# Side-chain changes in a nanobody against a DUF5615 protein

The surface this nanobody covers on its target, a DUF5615 domain-containing protein from Thermaceae, is made of a short strand, neighbouring helices and several loops. It mixes hydrophobic side chains with acidic and basic ones. Every structure and outcome here comes from computation, not from experiment.

Target sequence: MKLLLDENLEAAILRGLLRLSPGLDVVRVVDVGLAGAPDQAVLAWAAEQGRVVVSRDRATMSLEAARRIESGEPMPGLLLIRRRASVGEVLRALELILACAQEGELEGVIEYIPF

Starting binder: QVQLVETGGGLVQPGGSLRLSCTASGFIFRRFSMYWVRQAPGKGLEWLSGIPFLGIPTSYARSVKGRFTISRDNAKNTLYLQMNSLQPDDTAVYFCVKPNPYSPDPDGMDYWGQGTQVTVSS

Here is the predicted structure of the unmutated complex.
Amino acid sequence: MKLLLDENLEAAILRGLLRLSPGLDVVRVVDVGLAGAPDQAVLAWAAEQGRVVVSRDRATMSLEAARRIESGEPMPGLLLIRRRASVGEVLRALELILACAQEGELEGVIEYIPF
Amino acid sequence: QVQLVETGGGLVQPGGSLRLSCTASGFIFRRFSMYWVRQAPGKGLEWLSGIPFLGIPTSYARSVKGRFTISRDNAKNTLYLQMNSLQPDDTAVYFCVKPNPYSPDPDGMDYWGQGTQVTVSS
């Protein structure tokens, strides 16, 4: 599974992910030239790369993800962090998903984490 | 068209068990978390249990934890609620619910089945 972290995520989430899964294919929006890009561009790039997006942007990101699903465009997955979730709770949820989800199983999924 | 059809309700004696089923159609079932809600006579809606798209972890309201078990069969597009040790205050209409995570706005209401009646009485 390949991840794309939206630019508003705490740095501790990336650090924690790499400690738990050192070989994880994860990049940040800011590191791929998409800093400040509209949600459409972020989701389009993620789809092209086969990446699941992790974001705290619950309103506009979810609407664009839904639009892609409704139009039949690829949407590899969107994981939305709940407003009050701690870094530890987010990392435990991501660890569960990384351990349990099969390749492509998040296609068309929009889900809040932690569960 | 999203459709959710609950079955398996009925009359049962206290201490008894029932298994509710919810057959889903009109959407890709395996992509969605699902949950059960009930409404007792003269009461508000009570969330009971939820199950993520992955099937784990399951979650339960305190009132039913240890007695009820939520499960799903994605091959059959079916959600289940196993209810054990039923008590008279479990008497309610039970609803299967599909969340609508795509729209926070006016049509952002969850989708509900018609409900199935469960009556616990001697």

Numbering is sequential along each chain, with no antibody scheme. At the start, CDR1 meets target E107, G108, V109 and E111. CDR2 lies against mostly hydrophobic target residues, including I97, L106 and F115, while CDR3 reaches target L63, A66, I69 and I110. Each variant changes the binder and is compared with the reference, the best design so far.

## F to L at position 53, Y to R at position 102

With F to L at position 53 and Y to R at position 102, predicted binding deteriorates relative to the reference. Binder F53, in CDR2, rests against target L106, V109 and E111, and binder Y102, in CDR3, against target A66, I69 and I110. The variant cannot be placed reliably. Losing a ring from one largely nonpolar patch or adding charge to the other could be responsible. The reference stays.

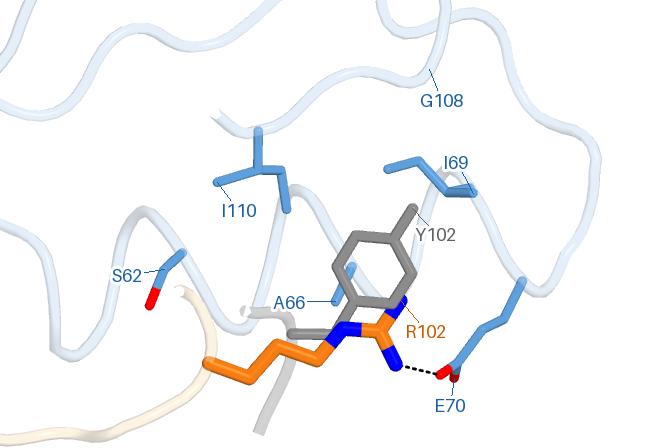
Y to R at position 102, old side chain gray and new orange, with target residues including A66, I69 and I110 in blue. These views use one predicted model apiece and draw its polar contacts as dashes; the text counts only contacts that most of the models share.

## F to Y at position 53, P to V at position 101

Introducing F to Y at position 53 and P to V at position 101 greatly decreases predicted affinity. No dependable pose emerges. Tyrosine may bury a hydroxyl near target L106 and V109, while valine may loosen CDR3 where binder P101 meets target I110. The effects cannot be separated, and neither change is kept.

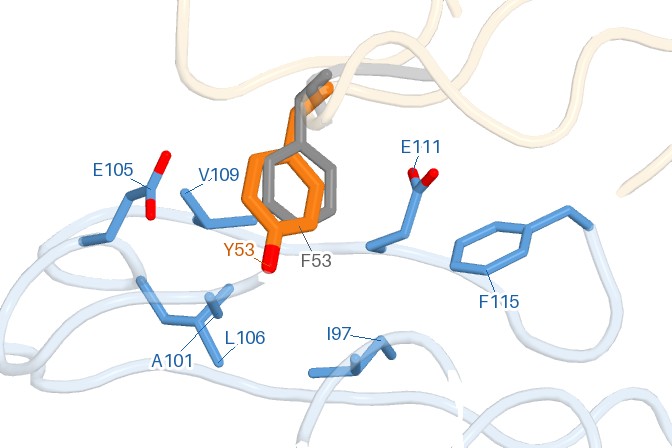
F to Y at position 53, beside target L106, V109 and E111.

## P to E at position 106

P to E at position 106 is a probable wash in the prediction. The CDR3 proline has no lasting contact, whereas glutamate lies against target R82 and hydrogen bonds to the backbone of target R83. Binder F53 also gains target F115. These contacts bring no clear benefit, so the reference stays.

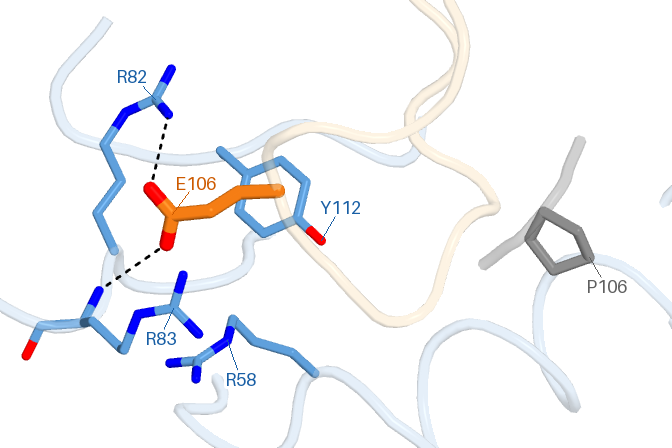
P to E at position 106 near target R58, R82, R83 and Y112, with the old binder laid onto the new pose.

## S to R at position 33

With S to R at position 33, predicted binding improves. The CDR1 serine hydrogen bonds to target E111; arginine lies along that residue and forms a salt bridge with it. This pairing probably outweighs both the nearby positive charge of target R82 and the lost contact between binder Y102 and target I110. The variant becomes the reference.

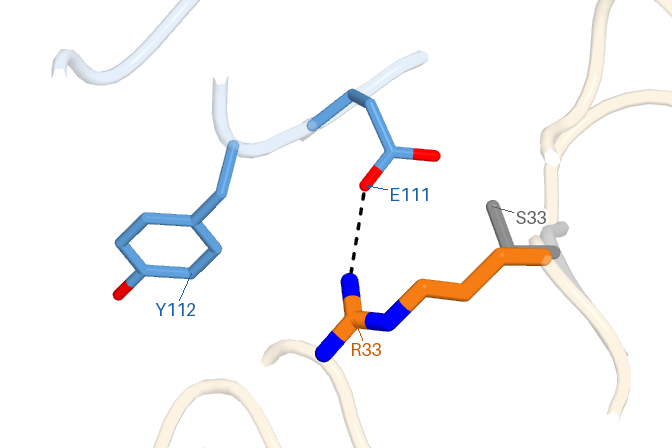
S to R at position 33, beside target E111 and Y112.

## R to E at position 30, I to M at position 56

Introducing R to E at position 30 and I to M at position 56 sharply lowers computed affinity. Binder R30 hydrogen bonds to the backbone of target E105, and binder I56 only grazes target C100 and F115. The variant's placement is uncertain. Glutamate facing an acidic loop is a plausible liability, though methionine may contribute. Both changes are dropped.

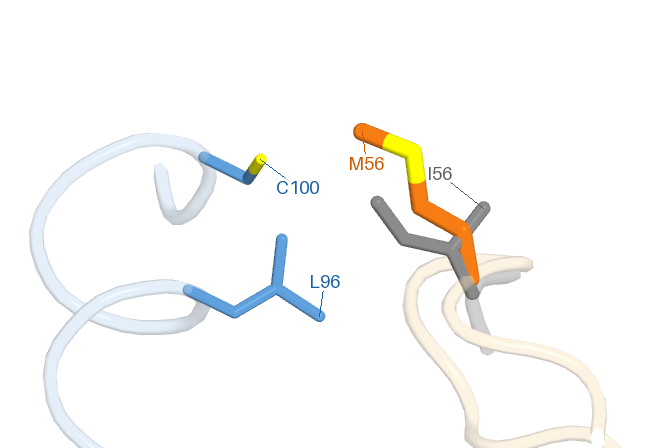
I to M at position 56, near target L96 and C100.

## R to S at position 33, L to P at position 54

R to S at position 33 with L to P at position 54 is predicted to be a large impairment. No reliable complex results. Serine cannot keep the salt bridge to target E111, and proline replaces a CDR2 leucine that touches target I97 and A101. The loss exceeds the earlier gain from arginine, suggesting that proline also costs something. The reference stays.

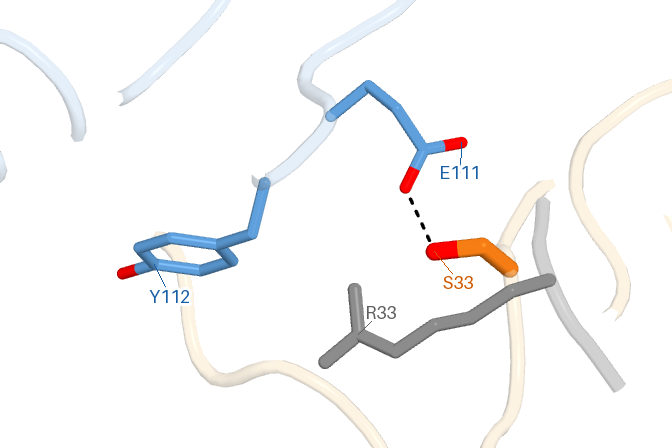
R to S at position 33, beside target E111 and Y112.

## F to R at position 53, L to P at position 54

With F to R at position 53 and L to P at position 54, modelled binding deteriorates severely. In the reference, this pair covers target I97, A101, L106, V109, E111 and F115. The variant has no trustworthy pose. A charge and a backbone constraint probably suit this mostly hydrophobic surface poorly, and neither is kept.

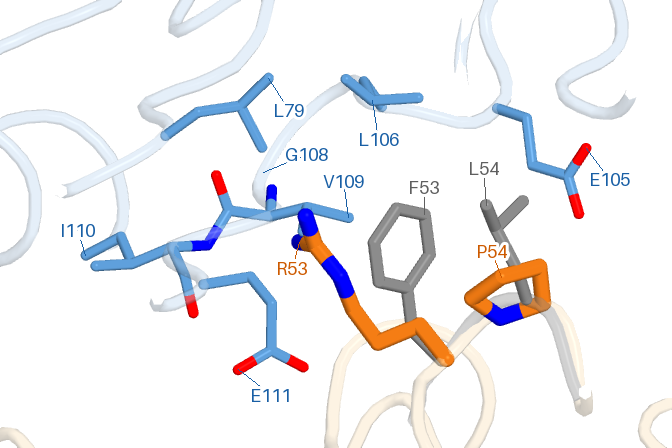
F to R at position 53 and L to P at position 54, laid onto the earlier design's pose near target L106, V109 and E111.

## R to K at position 31, L to F at position 54

Introducing R to K at position 31 and L to F at position 54 greatly reduces expected affinity. Binder R31 hydrogen bonds to the backbone of target E107 and lies across target G108 and V109. The new contacts are unresolved. Lysine keeps the charge but lacks arginine's flat guanidinium group, and phenylalanine may crowd target I97. Either could explain the loss, and the reference stays.

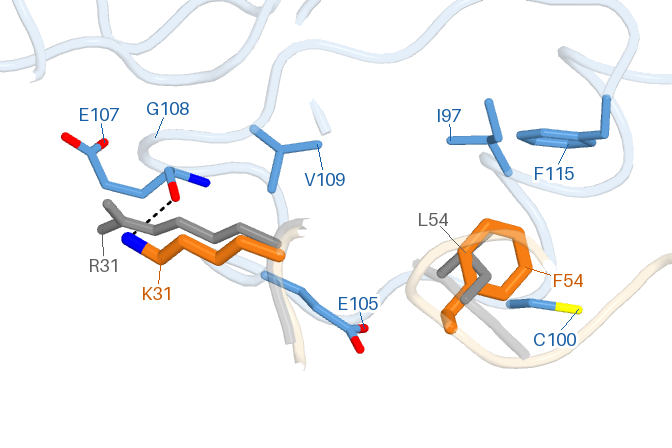
L to F at position 54 and R to K at position 31, with target I97, C100, E107 and V109.

## D to Q at position 107

D to Q at position 107 is a probable impairment to computed binding. The CDR3 aspartate forms a salt bridge with target R82, while neutral glutamine holds no stable contact. The negative charge appears to matter, and binder D107 stays.

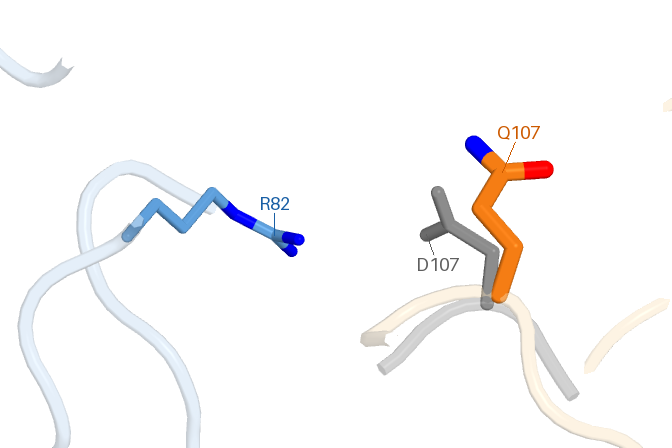
D to Q at position 107, near target R82.

## P to D at position 99, P to E at position 106

With P to D at position 99 and P to E at position 106, predicted binding improves. Binder P106 touches only target Y112. Glutamate keeps that contact, forms salt bridges with target R58 and R82, and hydrogen bonds to the target R83 backbone. Binder position 99, previously without steady contact, now puts a like charge near target E111. Binder L54 also gains target C100, and binder P101 and Y102 gain target I110.

The salt bridges are an attractive explanation, but the same glutamate alone is neutral in the starting design. Replacing both prolines may let CDR3 settle differently, so credit belongs to the pair. This variant becomes the reference.

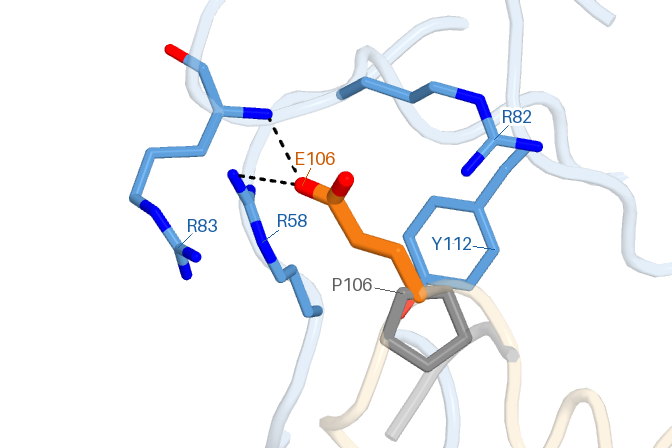
P to E at position 106, among target R58, R82, R83 and Y112.

## I to T at position 28

Introducing I to T at position 28 leaves predicted affinity about the same. Neither side chain at this CDR1 position engages the target consistently, which probably explains the tolerance. The change is not carried forward.

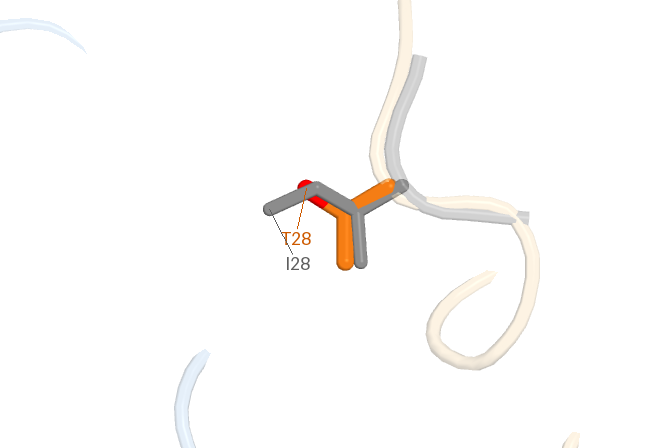
I to T at position 28, with no target residue close enough to draw.

## I to T at position 28, M to P at position 109

I to T at position 28 with M to P at position 109 comes out as a large predicted impairment. Neither position holds the target before or after. Elsewhere, binder D107 loses its salt bridge to target R82, although binder R33 gains a hydrogen bond to the target Y112 backbone and binder P104 reaches target A59 and L63. Since threonine alone is neutral, suspicion falls on proline. The reference stays.

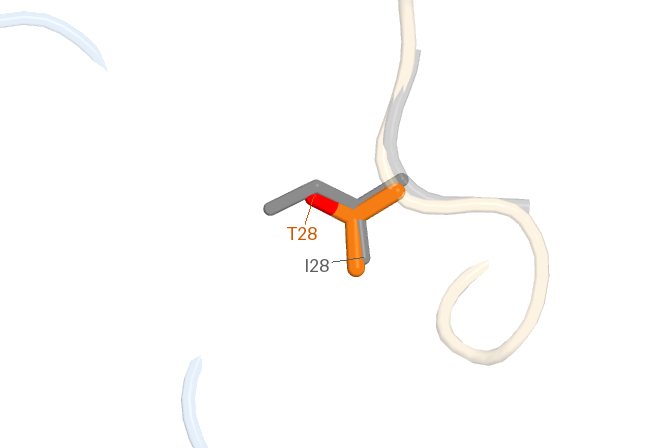
I to T at position 28 in the paired variant, with no target residue in drawing range.

## M to P at position 109

With M to P at position 109 alone, modelled binding deteriorates severely. This CDR3 position still has no steady contact, yet binder D107 again loses target R82, and binder L54 loses target C100. Proline is therefore sufficient for the loss, perhaps by distorting the loop that presents binder D107. Methionine stays.

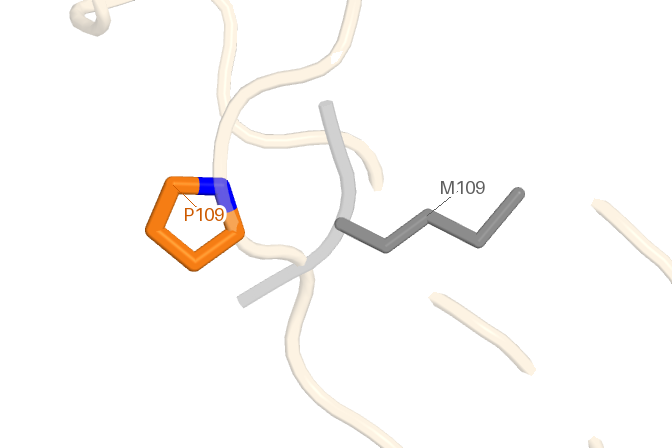
M to P at position 109, with no target residue near enough to show.

## T to A at position 58, Y to L at position 102

Introducing T to A at position 58 and Y to L at position 102 increases predicted affinity. Binder position 58, in CDR2, has no persistent contact either way. Binder Y102 touches target A66 and I110, whereas leucine touches target S62 and A66. Leucine may fit better against these small helix residues, but an indirect effect of alanine cannot be excluded. Both changes enter the reference.

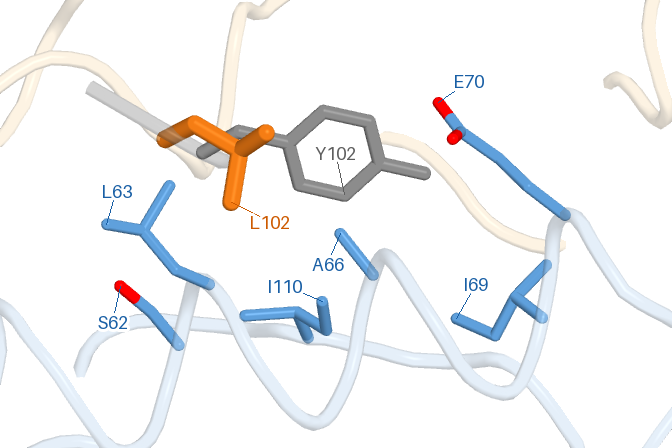
Y to L at position 102, near target S62, A66 and I110.

## R to S at position 31

R to S at position 31 is a large impairment in the prediction. Serine retains contact with target V109 but loses target G108 and the hydrogen bond to the target E107 backbone. It is probably too short to span this stretch. Arginine stays.

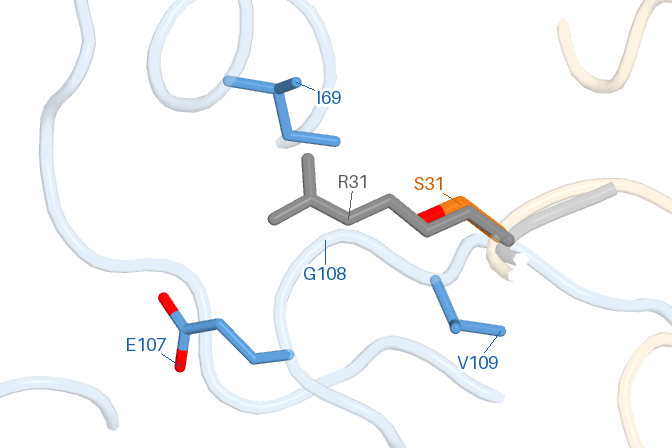
R to S at position 31, beside target E107, G108 and V109.

## L to W at position 54, D to Q at position 107

With L to W at position 54 and D to Q at position 107, computed binding deteriorates sharply. Tryptophan keeps target I97 and C100, and trades target A101 for L96 and F115. Meanwhile, binder F53 loses target F115 and binder I56 loses target L96, suggesting that the large ring displaces its neighbours. Glutamine, already unfavorable alone, again forfeits the salt bridge to target R82. A new backbone hydrogen bond between binder P104 and target R83 does not compensate, and the reference stays.

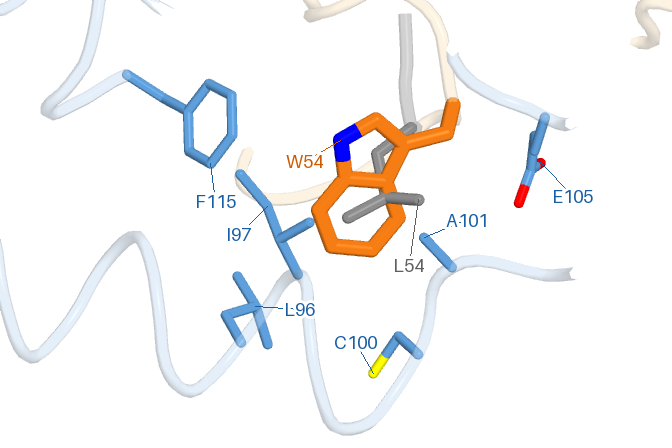
L to W at position 54, among target L96, I97, C100 and F115.

## L to V at position 54

Introducing L to V at position 54 greatly decreases predicted affinity. Leucine reaches target I97, C100 and A101, whereas valine merely brushes target F115, which binder F53 no longer contacts. Hydrophobicity alone seems insufficient without the length to reach the helix. Leucine stays.

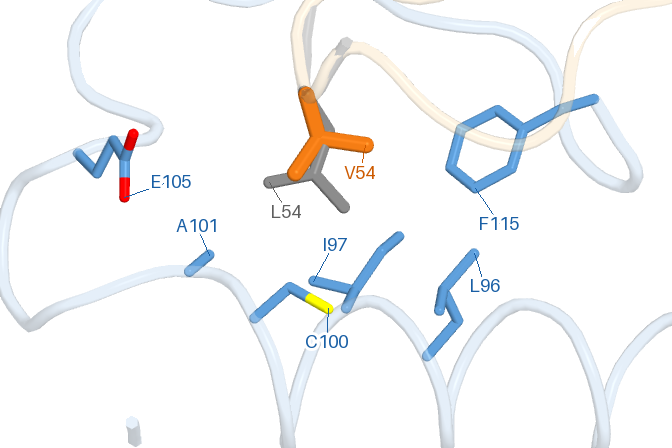
L to V at position 54, near target I97, C100, A101 and F115.

## The resulting design

The best design carries S to R at position 33, T to A at position 58, P to D at position 99, Y to L at position 102 and P to E at position 106. Its predicted binding is far better than that of the starting design, and its interface is modelled with confidence.

Final binder: QVQLVETGGGLVQPGGSLRLSCTASGFIFRRFRMYWVRQAPGKGLEWLSGIPFLGIPASYARSVKGRFTISRDNAKNTLYLQMNSLQPDDTAVYFCVKDNPLSPDEDGMDYWGQGTQVTVSS

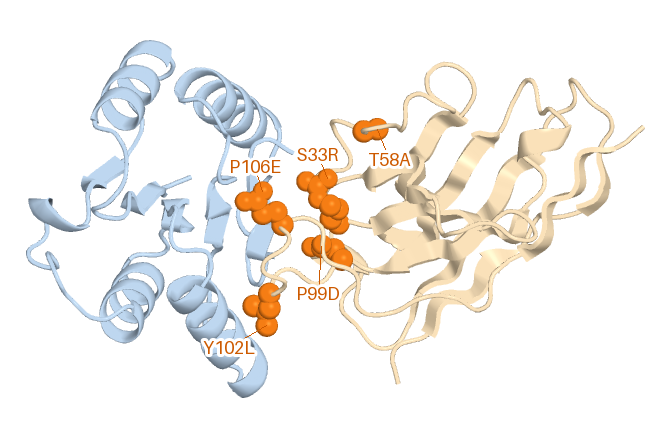
The whole final complex, target pale blue and binder pale orange, with side chains that differ from the start as orange spheres.

## What this target wants from a binder

The predictions favor a hydrophobic CDR2, with binder F53 over target L106, V109 and F115, and binder L54 against target I97, C100 and A101. Every variant altering either position fares worse, although only valine at position 54 is tested alone. In CDR1, they favor arginine at binder position 31 to reach the target E107 backbone, and at position 33 to pair with target E111.

In CDR3, they favor acidic side chains facing target R58 and R82. Binder D107 has direct support, while binder E106 helps in combination with binder D99. Binder L102 against the target helix is likewise supported only alongside binder A58.

The predictions argue against shortening binder positions 31 or 54, neutralizing position 107, and placing proline at position 109, where even a residue without target contact appears to support the interface. Bulky rings at position 54 also look unfavorable, though that evidence comes only from paired changes.